Q: The target is a thioesterase from Gammaproteobacteria: MVVHQGVAHPNMCDIMGHMTTRYYVAMFDDASYHFLFKAFGWAGDHAQTEGVGWADVKHVIDYADEVGAGDLLEISAQLEKIGGKSLTVSYSMFNISRNNLAATLQSTSVYFDLTARKAIPITDAMRDQASTYLAPASP

The starting antibody Fv, numbered sequentially along its heavy chain (HC) and light chain (LC), is: VH: EVQLVESGGGLVQPGGSLRLSCSASGFTFSSYAMHWVRQVPGKGLVWISFTEASGGKTAYADSVRGRFIISRDNAKNTLYLEMNNLRGEDTAVYYCARSLILGLDWGQGTLVTVSS VL: DIQLTQSPDSLAVSLGERATINCKSSQSLHFSHPYLQLLNWYQQRPGQPPRLLIHWAYYRASGVPDRFSGSGFGTDFTLTITSLQAEDVAIYYCQQMKTTDHTFGQGTKLEIK

This is the structural model for those sequences.
């Protein structure tokens, strides 16, 4: 599913005109919010209204190509795994202006009770809601 | 509404030339890489060529390299395919397509027939 | 330069039965980690442009029924259609997106037996 559409503005780029790594991360972070909303109905204001959220525990980013000023980017999200309390999602950043894969992120996060300040189980209802996005158990 | 409309197809003799056009609307054409893909009637899809949004980088399938030239006019929102030294095996429906992460976004196609 | 070879070239399957289509790539389509296989599957019904079925080997596109699934990794990929229905009569293609030339398999024609 597409979870982010972005533009590499000149102010995101270094003197050589290449988007700096902080903006790859910023766009992946934005994409993660859209994924969580689409998969679970969770939005950032739920931290205050429902006392639950998601805590990032690991990001692995692989950079495939440079992004230039003015390039259009799309990010797709794929749900790899739902654990007991954890979620593993991959994100692919595609440069639609240059027709190449720009970068990927593999993200591991945990479902979190903000009041109790601890990881909590992902519910059966949440698993059912997200099941259509999950990869088959075996490649 | 995104639209890609191919034109310029028709009947041409072997060794002849033809120029296809693809008119784009409903999106910022100058920001998208674009492709040509062809399909022989009753057979499979074959990728032909792409050009970057700027027109700076292009690539071609081996079967058309040196005979076909992809180009774009971003001021006119138009993609082109100049086809030279046409052969019988070039008979196909030619699609233009824009590049997206979920694959290609296709036009309706235009038929090119290479026959004596 | 990545070649995709599908098998079979055509098959006939009875309604309600299972169809299996294979795609073999001349190079690994993997990028970074195991779930990133840069291969798509398309369906082309008679007289229509191609439609995306499966993104990145495994992930059904929006509106695609659960009877379609993808599997495989590296160079060997499979599209499976369970409980075949009449509207599934089409030509099926794999496509790689690892290189900018986004090459296709030759297609597999699926018919009702």
């Amino acid at each position: 599913m597409v979870v982010h559409q972005g533009v590499a503005h000149p102010n995101m780029c270094d003197i050589m005109g290449h988007m700096t790594t902080r903006y790859y991360v910023a766009m992946f972070d934005d994409a993660s919010y859209h994924f969580l909303f689409k998969a679970f109905g969770w939005a950032g204001d739920h931290a205050q209204t429902e006392g639950v959220g998601w805590a990032d525990v690991k990001h692995v980013i692989d950079y495939a190509d440079e992004v230039g000023a003015g390039d259009l980017l799309e990010i797709s999200a794929q749900l790899e795994k739902i654990g007991g309390k954890s979620l593993t999602v991959s994100y692919s950043m595609f440069n639609i202006s240059r027709n190449n894969l720009a970068a990927t992120l593999q993200s591991t996060s945990v479902y979190f009770d903000l009041t109790a300040r601890k990881a909590i189980p992902i519910t059966d209802a949440m698993r059912d809601q997200a099941s259509t996005y999950l990869a088959p158990a075996s490649p | 509404e995104v639209q890609l409309v191919e034109s310029g197809g028709g009947l041409v003799q072997p060794g002849g030339s033809l120029r296809l056009s693809c008119s784009a609307s409903g999106f910022t054409f100058s920001s998208y890489a674009m492709h040509w893909v062809r399909q022989v009637p009753g057979k499979g899809l074959v990728w032909i060529s792409f050009t970057e949004a700027s027109g700076g980088k292009t690539a071609y399938a081996d079967s058309v390299r040196g005979r076909f030239i992809i180009s774009r006019d971003n001021a006119k929102n138009t993609l082109y395919l100049e086809m030279n030294n046409l052969r019988g095996e070039d008979t196909a429906v030619y699609y233009c397509a824009r590049s997206l992460i979920l694959g290609l976004d296709w036009g309706q196609g235009t038929l090119v027939t290479v026959s004596s | 330069d990545i070649q995709l070879t599908q098998s079979p070239d055509s098959l006939a399957v009875s309604l309600g039965e299972r169809a299996t289509i294979n795609c073999k790539s001349s190079q690994s389509l993997h990028f970074s980690h195991p779930y990133l296989q840069l291969l798509n599957w398309y369906q082309q019904r008679p007289g229509q442009p191609p439609r995306l079925l499966i993104h990145w080997a495994y992930y059904r596109a929006s509106g695609v029924p659960d009877r379609f699934s993808g599997s495989g990794f590296g160079t060997d990929f499979t599209l499976t259609i369970t409980s075949l229905q009449a509207e599934d009569v089409a030509i099926y293609y794999c496509q790689q997106m690892k290189t900018t030339d986004h090459t296709f398999g030759q297609g597999t024609k699926l018919e009702i037996k």

A: All structures and outcomes here come from computation, not experiment.

Q: I only have budget for designs that improve binding. Does histidine in place of both HC Ser31 and HC Phe50 qualify?

A: It doesn't; predicted binding falls sharply. Originally, HC Ser31 rests against target Leu72 and hydrogen-bonds through its backbone to target Ser97, while HC Phe50 meets target Asn99. The new design cannot be placed reliably, so contacts don't explain the loss.

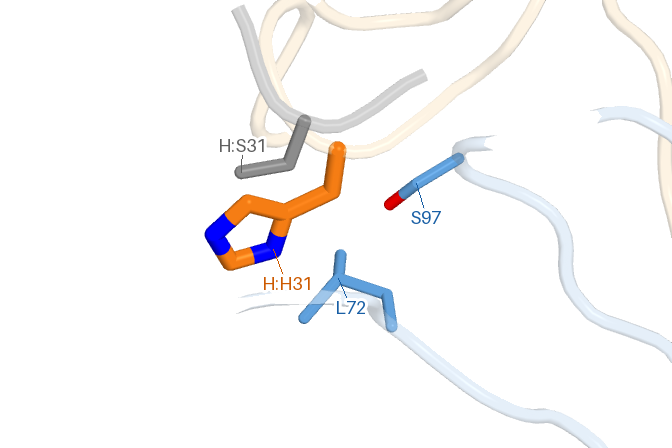
Histidine (orange) in place of HC Ser31 (gray), overlaid on the earlier pose, with target Leu72 and Ser97 (blue). Here and below, any dashes link polar atoms that lie close in one sampled model; the description keeps to bonds found in a majority of the models.

Q: Tighter or looser binding with asparagine in place of LC Tyr58 and aspartate in place of LC Thr100?

A: Much looser, by prediction. The tyrosine lies against target Pro136, and the threonine's backbone hydrogen-bonds to target Asn99. No dependable complex emerges after the replacements, and neither can be blamed alone.

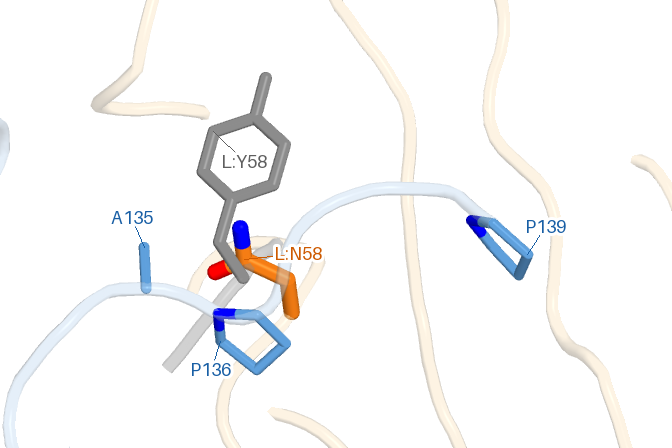
Asparagine in place of LC Tyr58, with target Ala135, Pro136 and Pro139.

Q: With leucine in place of HC Ile101 and lysine in place of LC Tyr35, would the antibody lose grip?

A: Yes, its modelled grip would loosen greatly. The isoleucine covers target Glu74, Ile75, Ser76, Ser92 and Phe94; the tyrosine touches target Glu80 and Ala135. Altered branching or the missing ring might spoil the fit, but the new arrangement is uncertain. The starting design remains the running best.

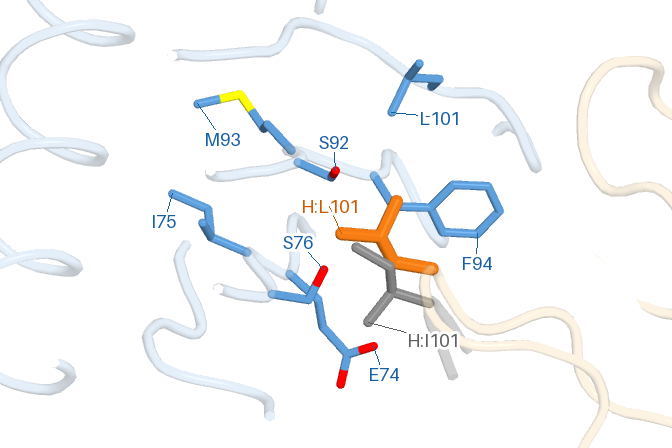
Leucine in place of HC Ile101, overlaid on the earlier pose, with target Glu74, Ser76 and Phe94.

Q: How's binding affected by aspartate in place of HC Ser54 and threonine in place of HC Ser99?

A: Positively, in the prediction, making this the running best. Threonine keeps serine's hydrogen bond to target Asn99 and, with its extra methyl group, nestles against target Phe94, Ile96 and Asn99. HC Ser54 has no lasting contact, whereas aspartate grazes target Arg98, which also gains a salt bridge to HC Glu52. Both packing and complementary charge may contribute.

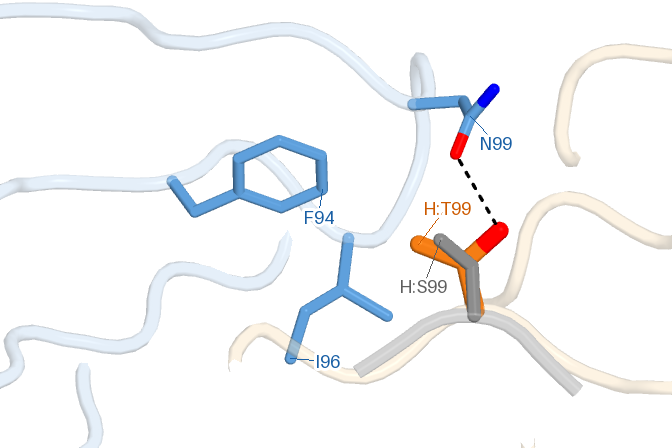
Threonine in place of HC Ser99, with target Phe94, Ile96 and Asn99.

Q: How would you describe the impact of tryptophan in place of LC Tyr59 and glutamine in place of LC Thr100?

A: Positive for computed binding, so both join the running best. Tryptophan retains tyrosine's contacts with target Gln78 and Ala135, extends to target Leu79 and Glu80, and hydrogen-bonds to that leucine's backbone. Glutamine preserves the backbone bond to target Asn99 and adds a hydrogen bond to target Arg98's backbone. Greater reach plausibly helps at either site.

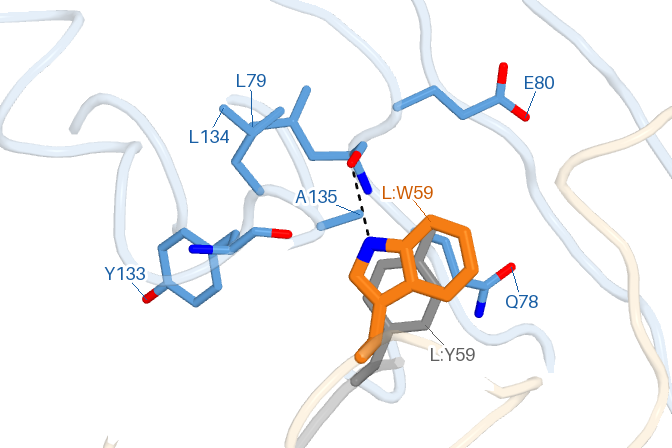
Tryptophan in place of LC Tyr59, with target Gln78, Leu79, Glu80 and Ala135.

Q: Tell me whether affinity rises or falls with serine in place of HC Tyr32 and phenylalanine in place of LC Trp56.

A: Neither; predicted affinity is about the same, and the running best stands. Serine gives up tyrosine's packing against target Leu72 and Ile96, only brushing target Ile96 and Ser97. Phenylalanine still touches target Ser92 but loses the hydrogen bond to it and the contact with target Gln78. HC Leu102 newly meets target Ser76, though the contacts don't fully explain this tolerance.

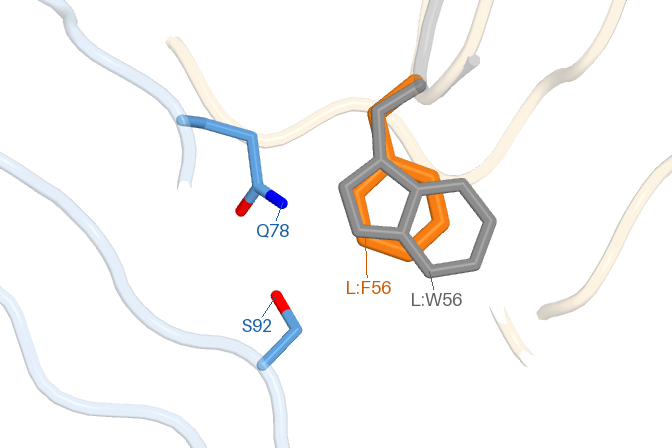
Phenylalanine in place of LC Trp56, with target Gln78 and Ser92.

Q: Does asparagine in place of LC Leu36, with tryptophan in place of LC His102, qualify for my budget?

A: It qualifies; expected binding goes up, and this becomes the running best. Where leucine only touches target Thr104, asparagine also hydrogen-bonds to it and to target Ser90, suggesting that an amide suits these hydroxyls. Tryptophan keeps histidine's contact with target Phe94, and its larger ring also lies against target Asn99. Their separate contributions are unknown.

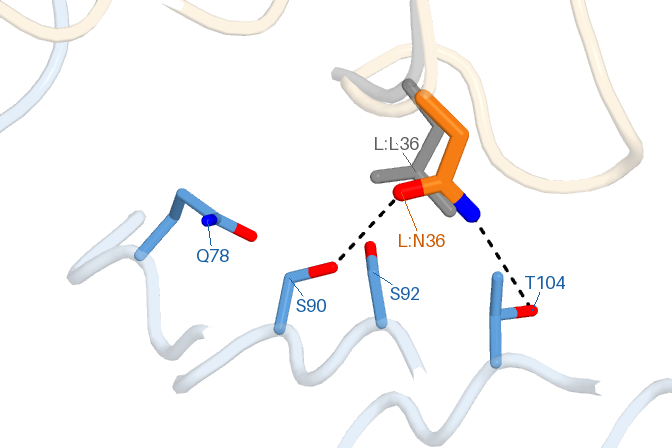
Asparagine in place of LC Leu36, with target Ser90 and Thr104.

Q: Tighter or looser with leucine in place of HC Ser31 and valine in place of HC Ile101?

A: Tighter, as modelled; both carry into the running best. Leucine keeps serine's contacts. Valine, shorter than isoleucine but likewise beta-branched, holds target Glu74, Ser76 and Phe94 while releasing target Ile75 and Ser92. The benefit may be indirect: HC Tyr32 gains a hydrogen bond to target Gln5, LC His33 settles against target Glu80, and LC Trp56 reaches target Thr104.

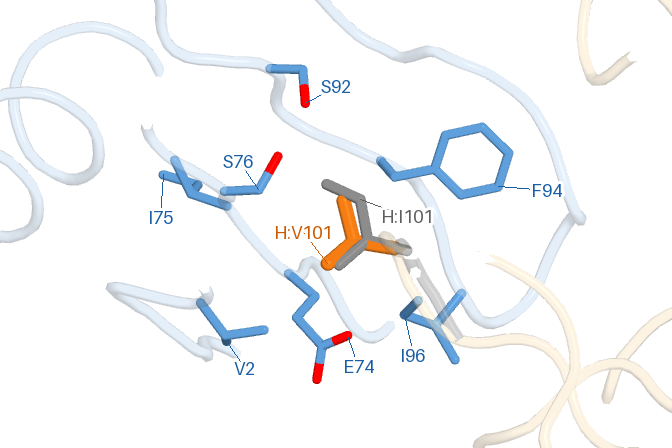
Valine in place of HC Ile101, with target Glu74, Ser76 and Phe94.

Q: Would serine in place of HC Thr99 and leucine in place of LC Asn36 cost any grip?

A: Yes, the predicted grip would loosen, so neither is kept. Serine still hydrogen-bonds to target Asn99 but loses threonine's packing there and against target Phe94 and Ile96. Leucine touches target Thr104 without asparagine's hydrogen bond. This supports the earlier replacements as a pair, without separating them.

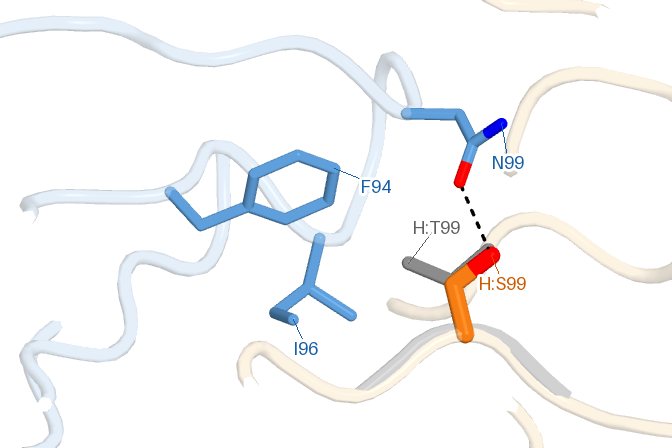
Serine in place of HC Thr99, with target Phe94, Ile96 and Asn99.

Q: How's binding affected by glutamine in place of HC Ala33 and arginine in place of LC Trp59?

A: Very negatively, by computation. The alanine sits against target Asn99 and shares a backbone hydrogen bond with target Ile96; the tryptophan spans target Gln78 to Glu80, Leu134 and Ala135. Crowding or lost aromatic surface could be responsible, but there is no trustworthy new structure to check.

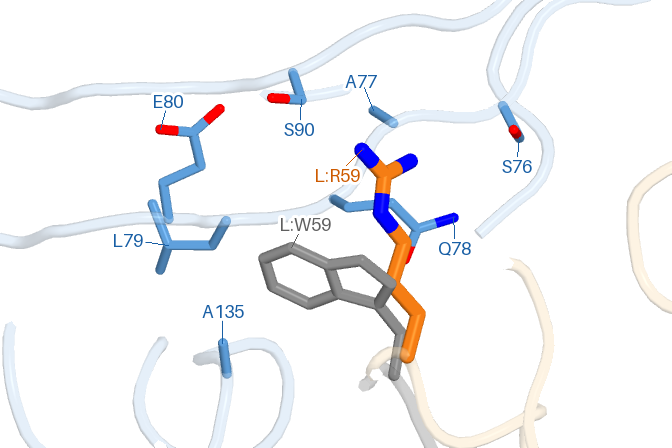
Arginine in place of LC Trp59, overlaid on the earlier pose, with target Gln78, Leu79, Glu80 and Ala135.

Q: What's the impact of leucine in place of HC Phe50 and glutamine in place of LC Phe31?

A: Negative, the prediction says. Leucine maintains the contact with target Asn99. LC Phe31, however, covers target Asp62, Ala64, Leu101 and Thr104, and glutamine retains only Leu101. A flexible polar chain probably covers this patch less well than a flat ring, though the HC replacement may also matter.

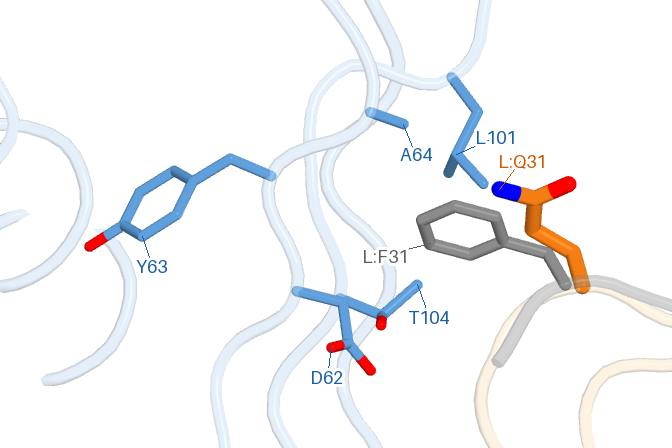
Glutamine in place of LC Phe31, with target Asp62, Ala64, Leu101 and Thr104.

Q: Tell me whether arginine in place of both LC Pro34 and LC Tyr58 gains or loses affinity.

A: It loses predicted affinity. Both original rings lean on target Pro139. LC Arg34 finds no stable partner, and LC Arg58 merely skims target Ala135, Pro136 and Ser138. This uncharged, proline-rich tail seems to suit rings better than long, charged side chains.

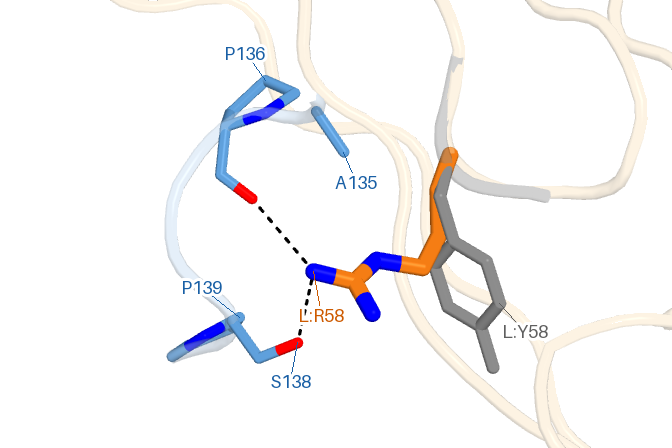
Arginine in place of LC Tyr58, with target Ala135, Pro136, Ser138 and Pro139.

Q: Does glycine in place of LC Tyr35, with tyrosine in place of LC Trp59, make my budget?

A: It doesn't; modelled binding goes down. LC Tyr35 contacts target Glu80 and Pro139, whereas glycine scarcely reaches the glutamate. LC Tyr59 keeps target Gln78 and Ala135 but lets go of target Leu79, Glu80 and Leu134. Both replacements shrink the contact surface, a likely cause.

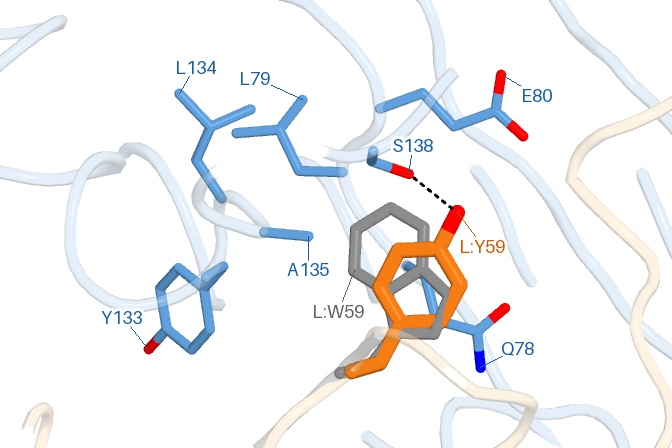
Tyrosine in place of LC Trp59, with target Gln78, Leu79, Glu80, Leu134 and Ala135.

Q: Tighter or looser with lysine in place of LC Phe31 and isoleucine in place of LC Leu38?

A: Far looser, by prediction. Lysine trades the ring's broad coverage for glancing contact with target Ala64 and Leu101, nonpolar residues poorly suited to a charge. Isoleucine, like leucine, only grazes target Leu101, and LC Asn36 swaps its hydrogen bond from target Thr104 to Ser90. The lost ring is the likelier cause, though it isn't isolated.

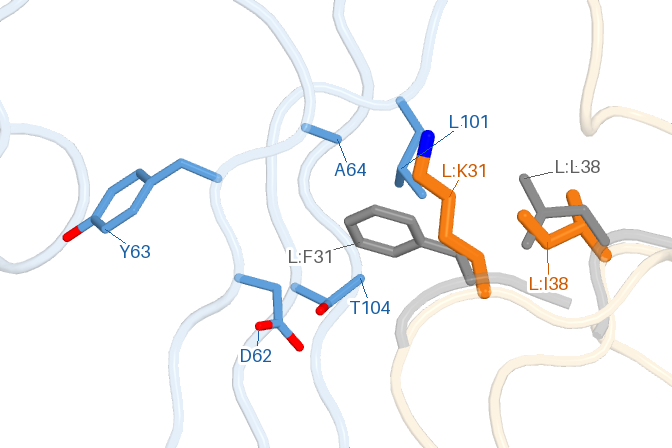
Lysine in place of LC Phe31 and isoleucine in place of LC Leu38, with target Asp62, Ala64, Leu101 and Thr104.

Q: Would the antibody lose grip with arginine in place of HC His35 and histidine in place of LC Tyr35?

A: Yes, its computed grip would loosen greatly. Arginine still hydrogen-bonds to target Asn99. The new histidine stays against target Glu80, exchanging contact with target Pro139 for a hydrogen bond to target Ser138. Nearby, LC His33 loses its hydrogen bonds to target Glu80 and Gln106, which may explain part of the drop.

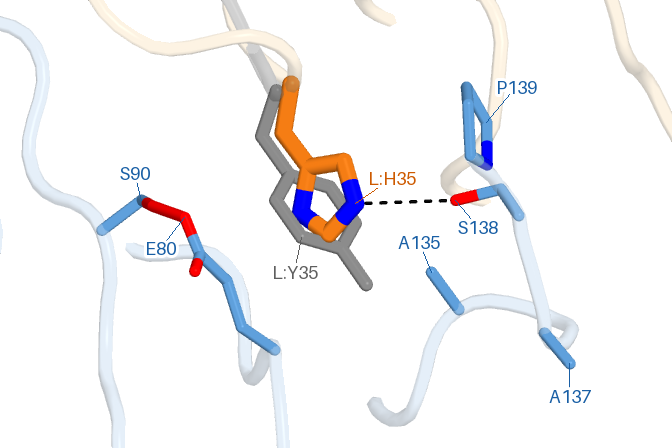
Histidine in place of LC Tyr35, with target Glu80, Ser138 and Pro139.

Q: Which design is best overall?

A: The one carrying HC Leu31, Asp54, Thr99 and Val101 with LC Asn36, Trp59, Gln100 and Trp102. It is predicted to bind far better than the start: VH: EVQLVESGGGLVQPGGSLRLSCSASGFTFSLYAMHWVRQVPGKGLVWISFTEADGGKTAYADSVRGRFIISRDNAKNTLYLEMNNLRGEDTAVYYCARTLVLGLDWGQGTLVTVSS VL: DIQLTQSPDSLAVSLGERATINCKSSQSLHFSHPYNQLLNWYQQRPGQPPRLLIHWAYWRASGVPDRFSGSGFGTDFTLTITSLQAEDVAIYYCQQMKTQDWTFGQGTKLEIK

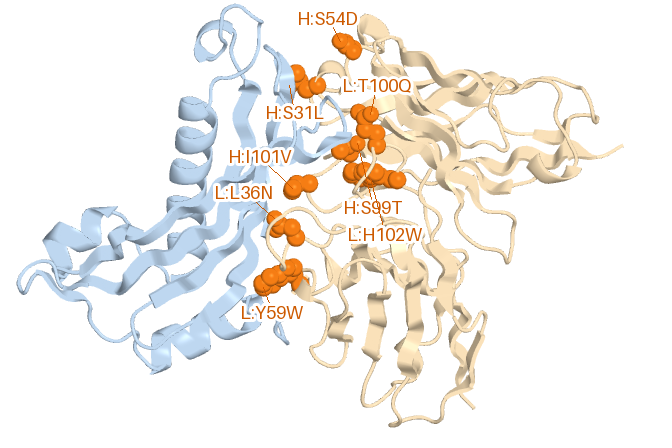
The final complex, with the target pale blue, the antibody pale orange and the replaced side chains as orange spheres.

Q: What does this target want from a binder?

A: Replacements come in pairs, so individual preferences are inferences. Around target Phe94, Ile96 and Asn99, the predictions favor compact, beta-branched HC Thr99 and Val101 beside a large LC Trp102. They favor acidic HC Glu52 and Asp54 for salt bridges to target Arg98, with LC Gln100 bonding to its backbone. Hydrogen-bonding partners also fit elsewhere: LC Asn36 for target Thr104, and LC His33 for target Glu80 and Gln106.

Rings are favored for coverage: LC Phe31 over target Ala64 and Leu101, LC Trp59 along target Gln78 to Glu80, and LC Pro34, Tyr35 and Tyr58 against target Pro139. The predictions argue against shrinking those rings or exchanging them for positive charges, and for caution about enlarging HC Ala33 or His35, or replacing HC Phe50, beside target Asn99.